# Mutating a minibinder against Dau c 1

The target is the carrot isoallergen Dau c 1.0401.

Target sequence: MGVQKTEAEVTSSVSAEKLFKALCLDIDTLLPQVLPGAIKSSETLEGDGGVGTVKLVHLGDASPFKTMKQKVDAIDKESFTYAYSIIDGDILLGFIESINNHFAYVPNADGGCTVKSTITFNTKGDAVVPEENIKFANDQNRAIFQAVEAYLIAN

Starting binder sequence: ESLVKKIRKGLGDEGWEIFYEALVKVFREGFNDETLKEIKEEFRNSDNPILRELADLSDDELSSLFRLLFFSPSFE

A model of the two together, with the target as the first chain:
Amino acid sequence: MGVQKTEAEVTSSVSAEKLFKALCLDIDTLLPQVLPGAIKSSETLEGDGGVGTVKLVHLGDASPFKTMKQKVDAIDKESFTYAYSIIDGDILLGFIESINNHFAYVPNADGGCTVKSTITFNTKGDAVVPEENIKFANDQNRAIFQAVEAYLIAN
Amino acid sequence: ESLVKKIRKGLGDEGWEIFYEALVKVFREGFNDETLKEIKEEFRNSDNPILRELADLSDDELSSLFRLLFFSPSFE
């Protein structure tokens, strides 16, 4: 089993609390409204939204994939940290066991936020993914972040 | 209608299988000339009109489309 990671940071004028609430706590309701091409809907298979919750996510028409399963791994509302994993779906390409996402929303002195993300690919057997392709995962997270950020600024 | 929407709607089981194998190959091997050539040959040999349309794209266009499918969920 291989482990490959990529990290990214982005800054925002929006506060850590507002970003954390939107991107982590309210995302199932918000994302289909803001990015219907990416996420069509999600439904809870197990749990109540807390740690251990398993969701079935229905992907939108901008994706060739239909569904994926996500599991909530960690939530810390005091430090504004959130982690989830993609644990099932065609997006795992048959050789990826899981994809872990960790986010920290760190308040800046000016009232904004620095968002720190780590994406981990856990691969089956001896599979190794080119580093360039691992780094492309940051672009997906950035696009979701930017869409939600723009929504929050406008509303 | 974009090619991404056509891919999602209309490949059928065999067409999807061919396309999915291409996604796996590109993700594992990268966007190099040899990999894209092999993918285009598979698409050209298919009876699926959407796959044949993909085979007609330039390498740059096909690479951009694959990157879009993986990494940019925000576009219709």

All structures and outcomes below are computed predictions, and none has been checked by experiment.

1. What does S74V do to the starting binder? Prediction: The candidate ranks about the same. In the binder's C-terminal loop, S74 touches target L35, whereas valine lies against target M68, I91 and Q140 and hydrogen-bonds to Q140 through its backbone. Binder R67 loses its salt bridge to target E132, so gains and losses may cancel. The starting design remains the parent.

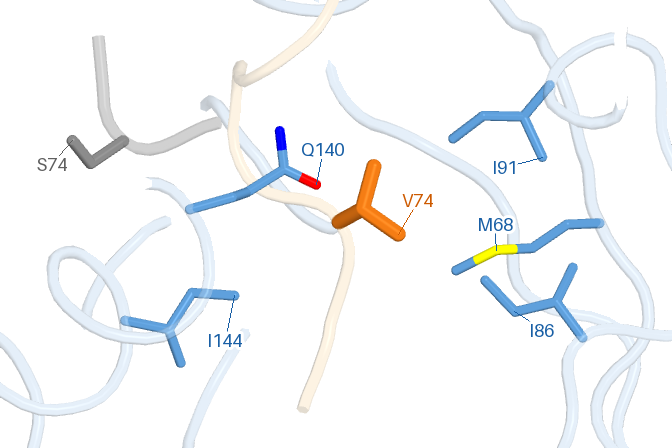
S74V near target M68, I91 and Q140, with the old side chain gray, the new one orange and target residues blue. Throughout, dashed lines are the polar contacts of just the one model drawn; only those that persist from model to model count as bonds in the text.

2. How does P73Q affect binding? Prediction: Predicted binding is probably weaker. The loop proline contacts target A38, Q140 and I144 and shares a backbone hydrogen bond with A38. Glutamine touches only target A38 and S63, without that bond, perhaps because the more flexible loop drifts from the target helix. P73 stays.

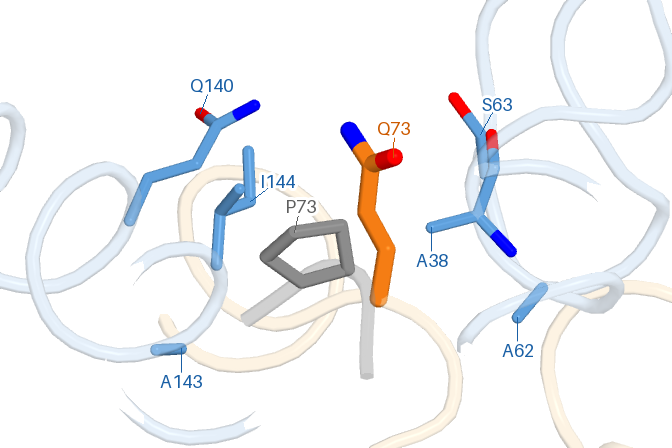
P73Q with target A38, S63, Q140 and I144.

3. What follows from W16V in helix 2? Prediction: The candidate ranks far lower. Tryptophan rests on target P64 and F65, and with valine the calculation finds no reliable placement for the binder. A small branched side chain probably cannot cover these two rings as the broad indole does. The mutation is dropped.

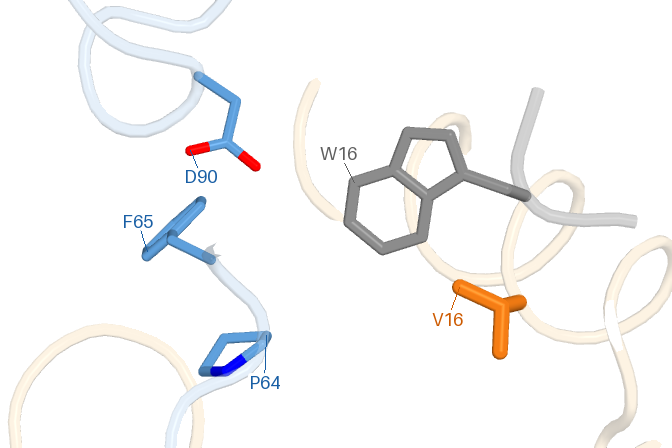
W16V with target P64, F65 and D90.

4. How does E76L, at the binder's C-terminus, compare with the parent? Prediction: Predicted affinity increases. Glutamate has no stable partner, while leucine nestles against target Y84, N141 and I144 and hydrogen-bonds to Y84 through its backbone. A nonpolar side chain plausibly suits this partly hydrophobic patch better than a charge that is costly to bury. This candidate becomes the parent.

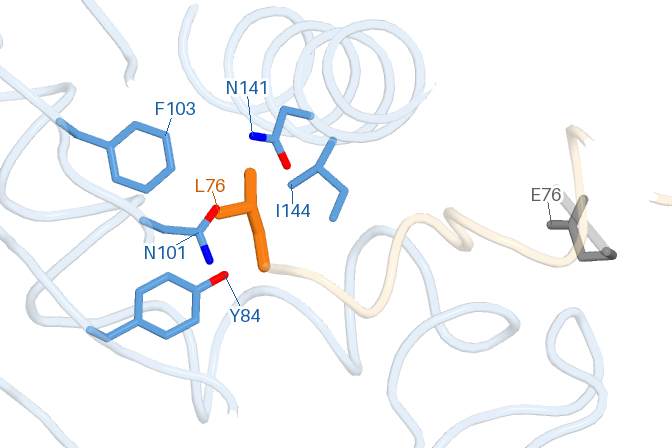
E76L with target Y84, N141 and I144.

5. What happens with L76F at the same position? Prediction: The modelled interaction gets weaker. Phenylalanine keeps the hydrogen bond to target Y84 and the contact with N141, but trades packing against Y84 and I144 for I119, A137 and Q140. The rigid ring may fit leucine's site poorly, and L76 is retained.

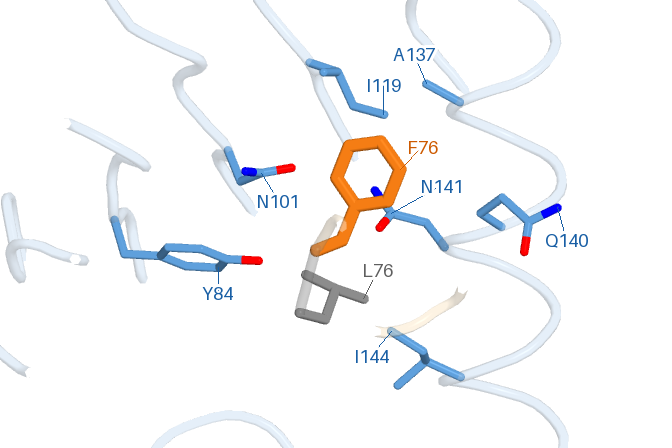
L76F with target Y84, I119, A137, Q140 and I144.

6. Where does V24P rank? Prediction: It ranks lower than the parent. Valine in helix 2 contacts target L93 and F95, whereas proline reaches only L93. Proline also lacks the amide hydrogen needed for helical bonding, so it may distort the helix. V24 stays.

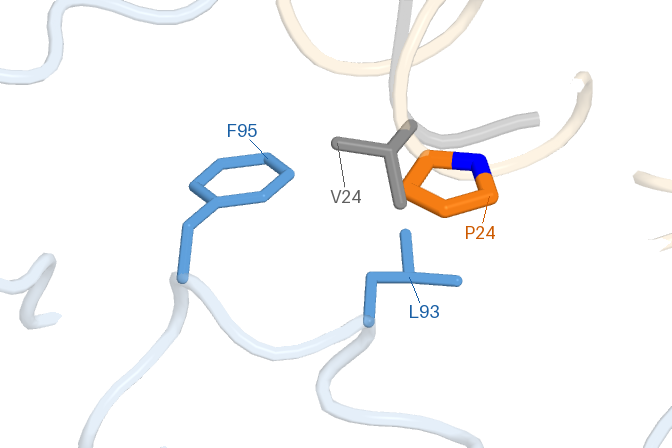
V24P with target L93 and F95.

7. What is the effect of F27W in helix 2? Prediction: Predicted affinity is essentially unchanged. Either ring lies against target L93, F95, V129 and N133, with a hydrogen bond from the binder backbone to N133. The larger ring finds no additional partner, and the parent is kept.

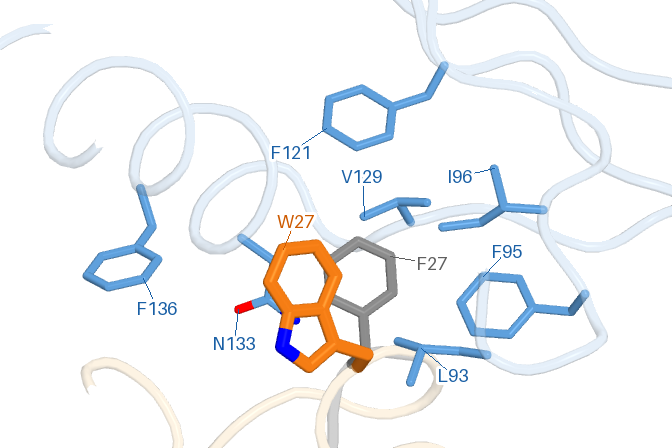
F27W with target L93, F95, V129 and N133.

8. How does the calculation treat F75Y? Prediction: It disfavors the mutation. This loop phenylalanine sits among target I86, I91 and I99. Tyrosine hydrogen-bonds to the backbone of target I91 and contacts I99, F121 and A137, while its own backbone bond moves from target Y84 to N141. The new bond apparently does not repay placing a hydroxyl among isoleucines. F75 stays.

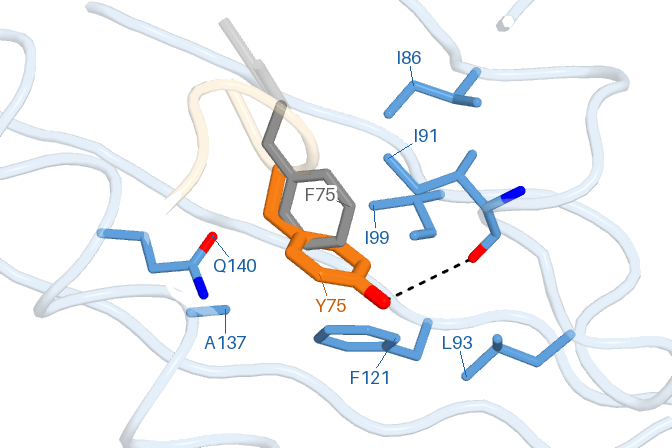
F75Y with target I86, I91, I99 and F121.

9. What does R28I do in helix 2? Prediction: Predicted binding is weaker. Both side chains touch target F95, so that contact alone does not explain the result. Nearby, binder V26 loses its backbone hydrogen bond to target N133, which may reflect a less favorable seating of the helix. Arginine is retained.

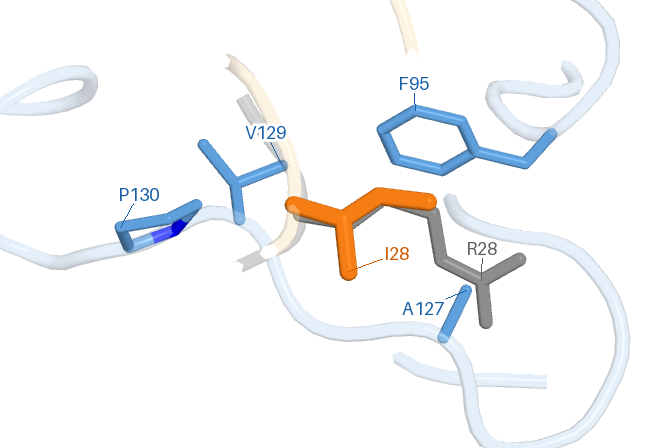
R28I with target F95, A127, V129 and P130.

10. How does F71G in helix 5 fare? Prediction: It ranks slightly higher. Phenylalanine contacts target F121, A137 and Q140, while glycine only grazes F136, D139 and Q140. The binder repositions, bringing its P73 against target A143 but costing its R8 hydrogen bonds to the backbones of target L59, G60 and S63. Added freedom for the terminal loop may help, though the contacts give no clear reason. F71G joins E76L in the parent.

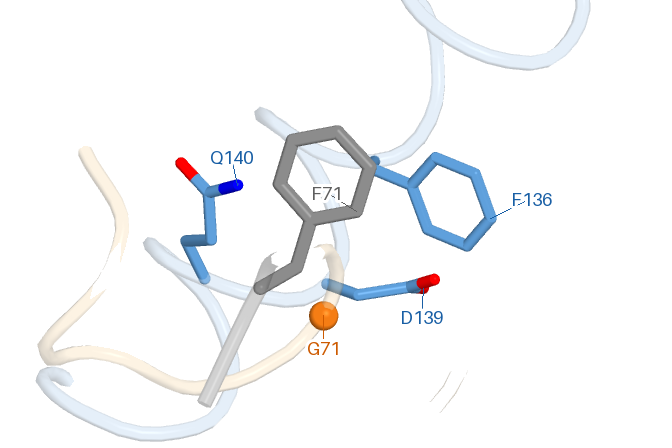
F71G with target F136, D139 and Q140.

11. What does P73S change in this parent? Prediction: The modelled interaction is about as strong as before. Proline touches target A143 and I144, and serine instead meets target F65. The loop seems able to adopt another arrangement of similar merit. The mutation is not carried forward.

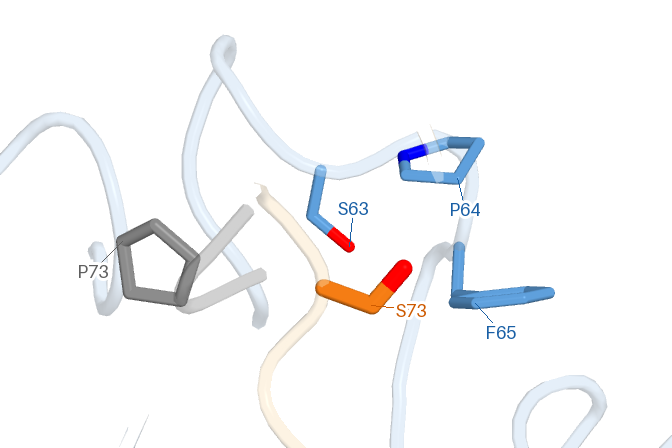
P73S with target S63, P64 and F65.

12. How does F27W behave now that the parent carries F71G? Prediction: Predicted affinity decreases. Tryptophan keeps all of phenylalanine's partners and adds target F121, so its contacts do not account for the decline. Since the same mutation is neutral in candidate 7, tolerance for the extra bulk may depend on how the binder sits. F27 stays.

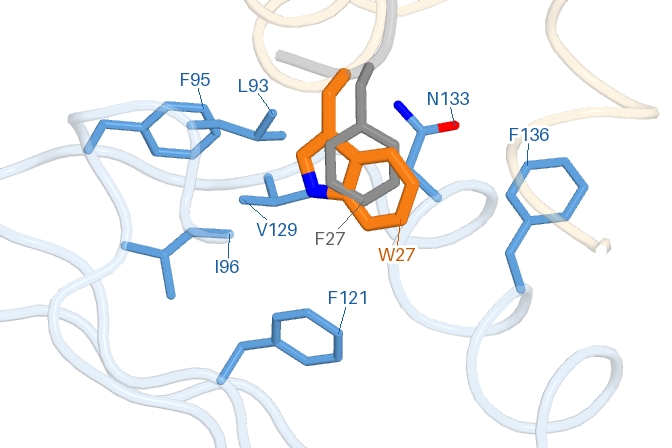
F27W with target L93, F95, F121, V129 and N133.

13. What results from K5Y in helix 1? Prediction: The ranking hardly moves. Lysine both touches target D61 and forms a salt bridge with it, and tyrosine preserves only the touch. That charge pair therefore seems dispensable. The parent is unchanged.

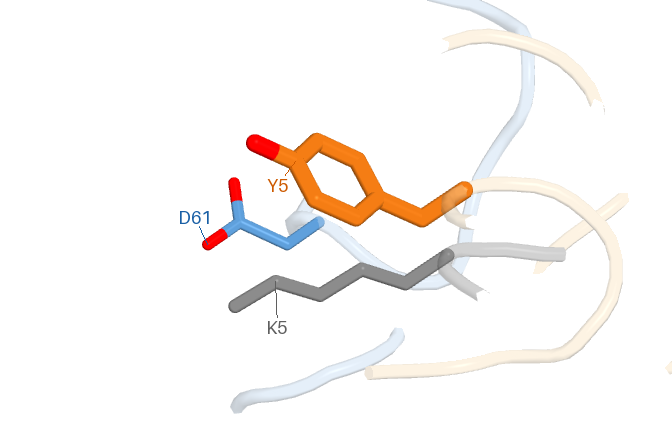
K5Y with target D61.

14. How does S74R compare with the parent? Prediction: The two rank about equally. Serine here contacts target A38, A62 and S63. With arginine the binder shifts, and the new residue meets target I91 and Q140, hydrogen-bonding to the latter. As with S74V, one set of partners appears to substitute for another. S74 is kept.

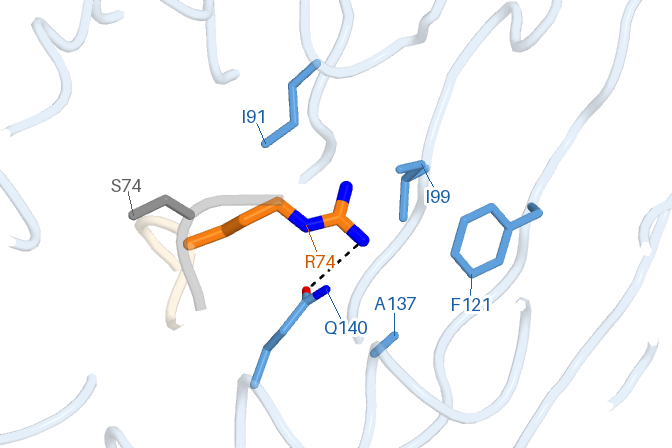
S74R with target I91, I99, F121, A137 and Q140.

15. What is the outcome of L76P? Prediction: Predicted binding stays about level. In this parent, leucine lies against target I91, F121, A137 and Q140. Proline contacts target F65, I91 and L93 and makes a backbone hydrogen bond to Q140. Both find nonpolar surface, which may explain the tie. L76 remains.

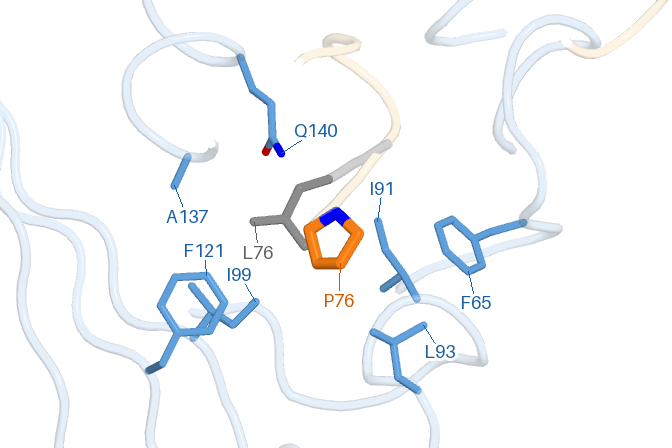
L76P with target F65, I91, L93, F121 and Q140.

16. Does V4L in helix 1 alter the interaction? Prediction: The calculation has no real preference. Valine touches target A62 and P64, while leucine touches only A62, and binder R8 picks up a contact with target P64. The longer side chain seems to add nothing, and V4 stays.

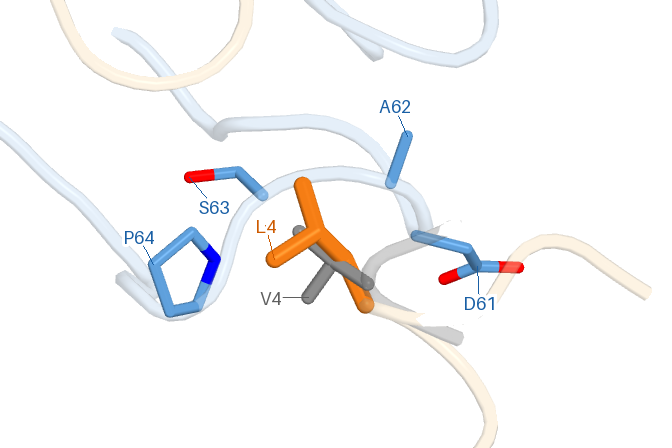
V4L with target D61, A62, S63 and P64.

17. What does S2K do in the N-terminal loop? Prediction: The modelled interaction weakens. Serine rests against target A62, but lysine finds no lasting partner, and binder K5 loses its salt bridge to target D61. Because K5Y gives up that bridge harmlessly, a wider rearrangement of the N-terminus is the likelier cause. S2 is retained.

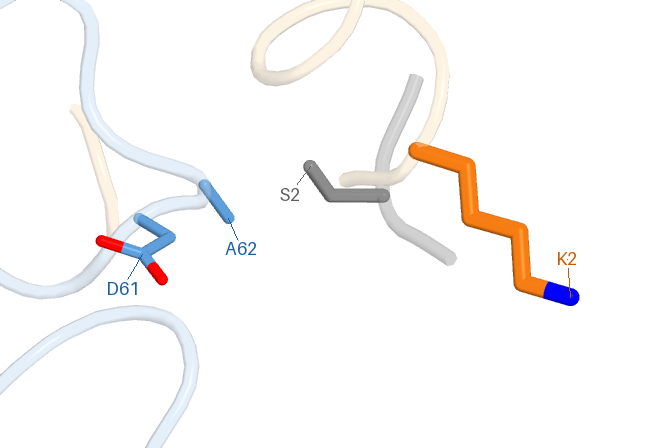
S2K with target D61 and A62.

18. How does F31N, in the loop after helix 2, fare? Prediction: The calculation slightly favors it. Phenylalanine leans on target E132, whereas asparagine makes no persistent contact. The binder shifts, and its R8 regains hydrogen bonds to the backbones of target L59 and G60, along with a salt bridge to D61. The gain may come from this reseating more than from asparagine itself. F31N is carried forward.

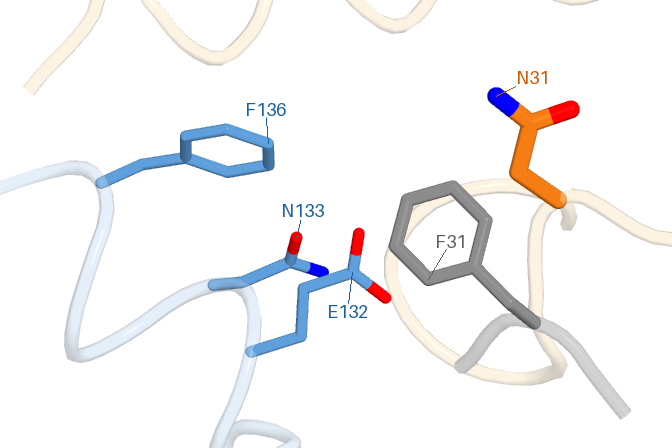
F31N with target E132, N133 and F136.

The best design is F31N+F71G+E76L, which ranks far higher than the starting binder and has a confidently predicted interface.

Final sequence: ESLVKKIRKGLGDEGWEIFYEALVKVFREGNNDETLKEIKEEFRNSDNPILRELADLSDDELSSLFRLLFGSPSFL

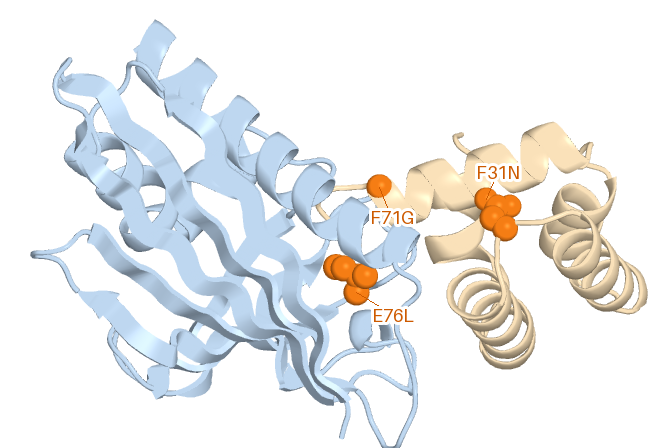
The final complex, with the target pale blue, the binder pale orange and the F31N+F71G+E76L positions as orange spheres.

The predictions favor a binder whose helix 2 offers aromatic and nonpolar side chains to the target's loops. Binder W16 covers target P64 and F65, binder V24 meets target L93, and binder F27 lies against target L93, F95 and V129. Binder R8 and Y20 hydrogen-bond to the target backbone, though neither is tested by mutation.

In the binder's C-terminal loop, the calculation prefers phenylalanine to tyrosine at 75 and a moderately sized nonpolar residue at 76. Glycine at 71 and asparagine at 31 are each slightly favored over phenylalanine, while positions 4, 5 and 74 tolerate the substitutions tried.

Above all, the predictions argue against shrinking binder W16 to valine. They also disfavor proline at 24, isoleucine at 28, lysine at 2, phenylalanine at 76 and probably glutamine at 73, and tryptophan at 27 is neutral at best.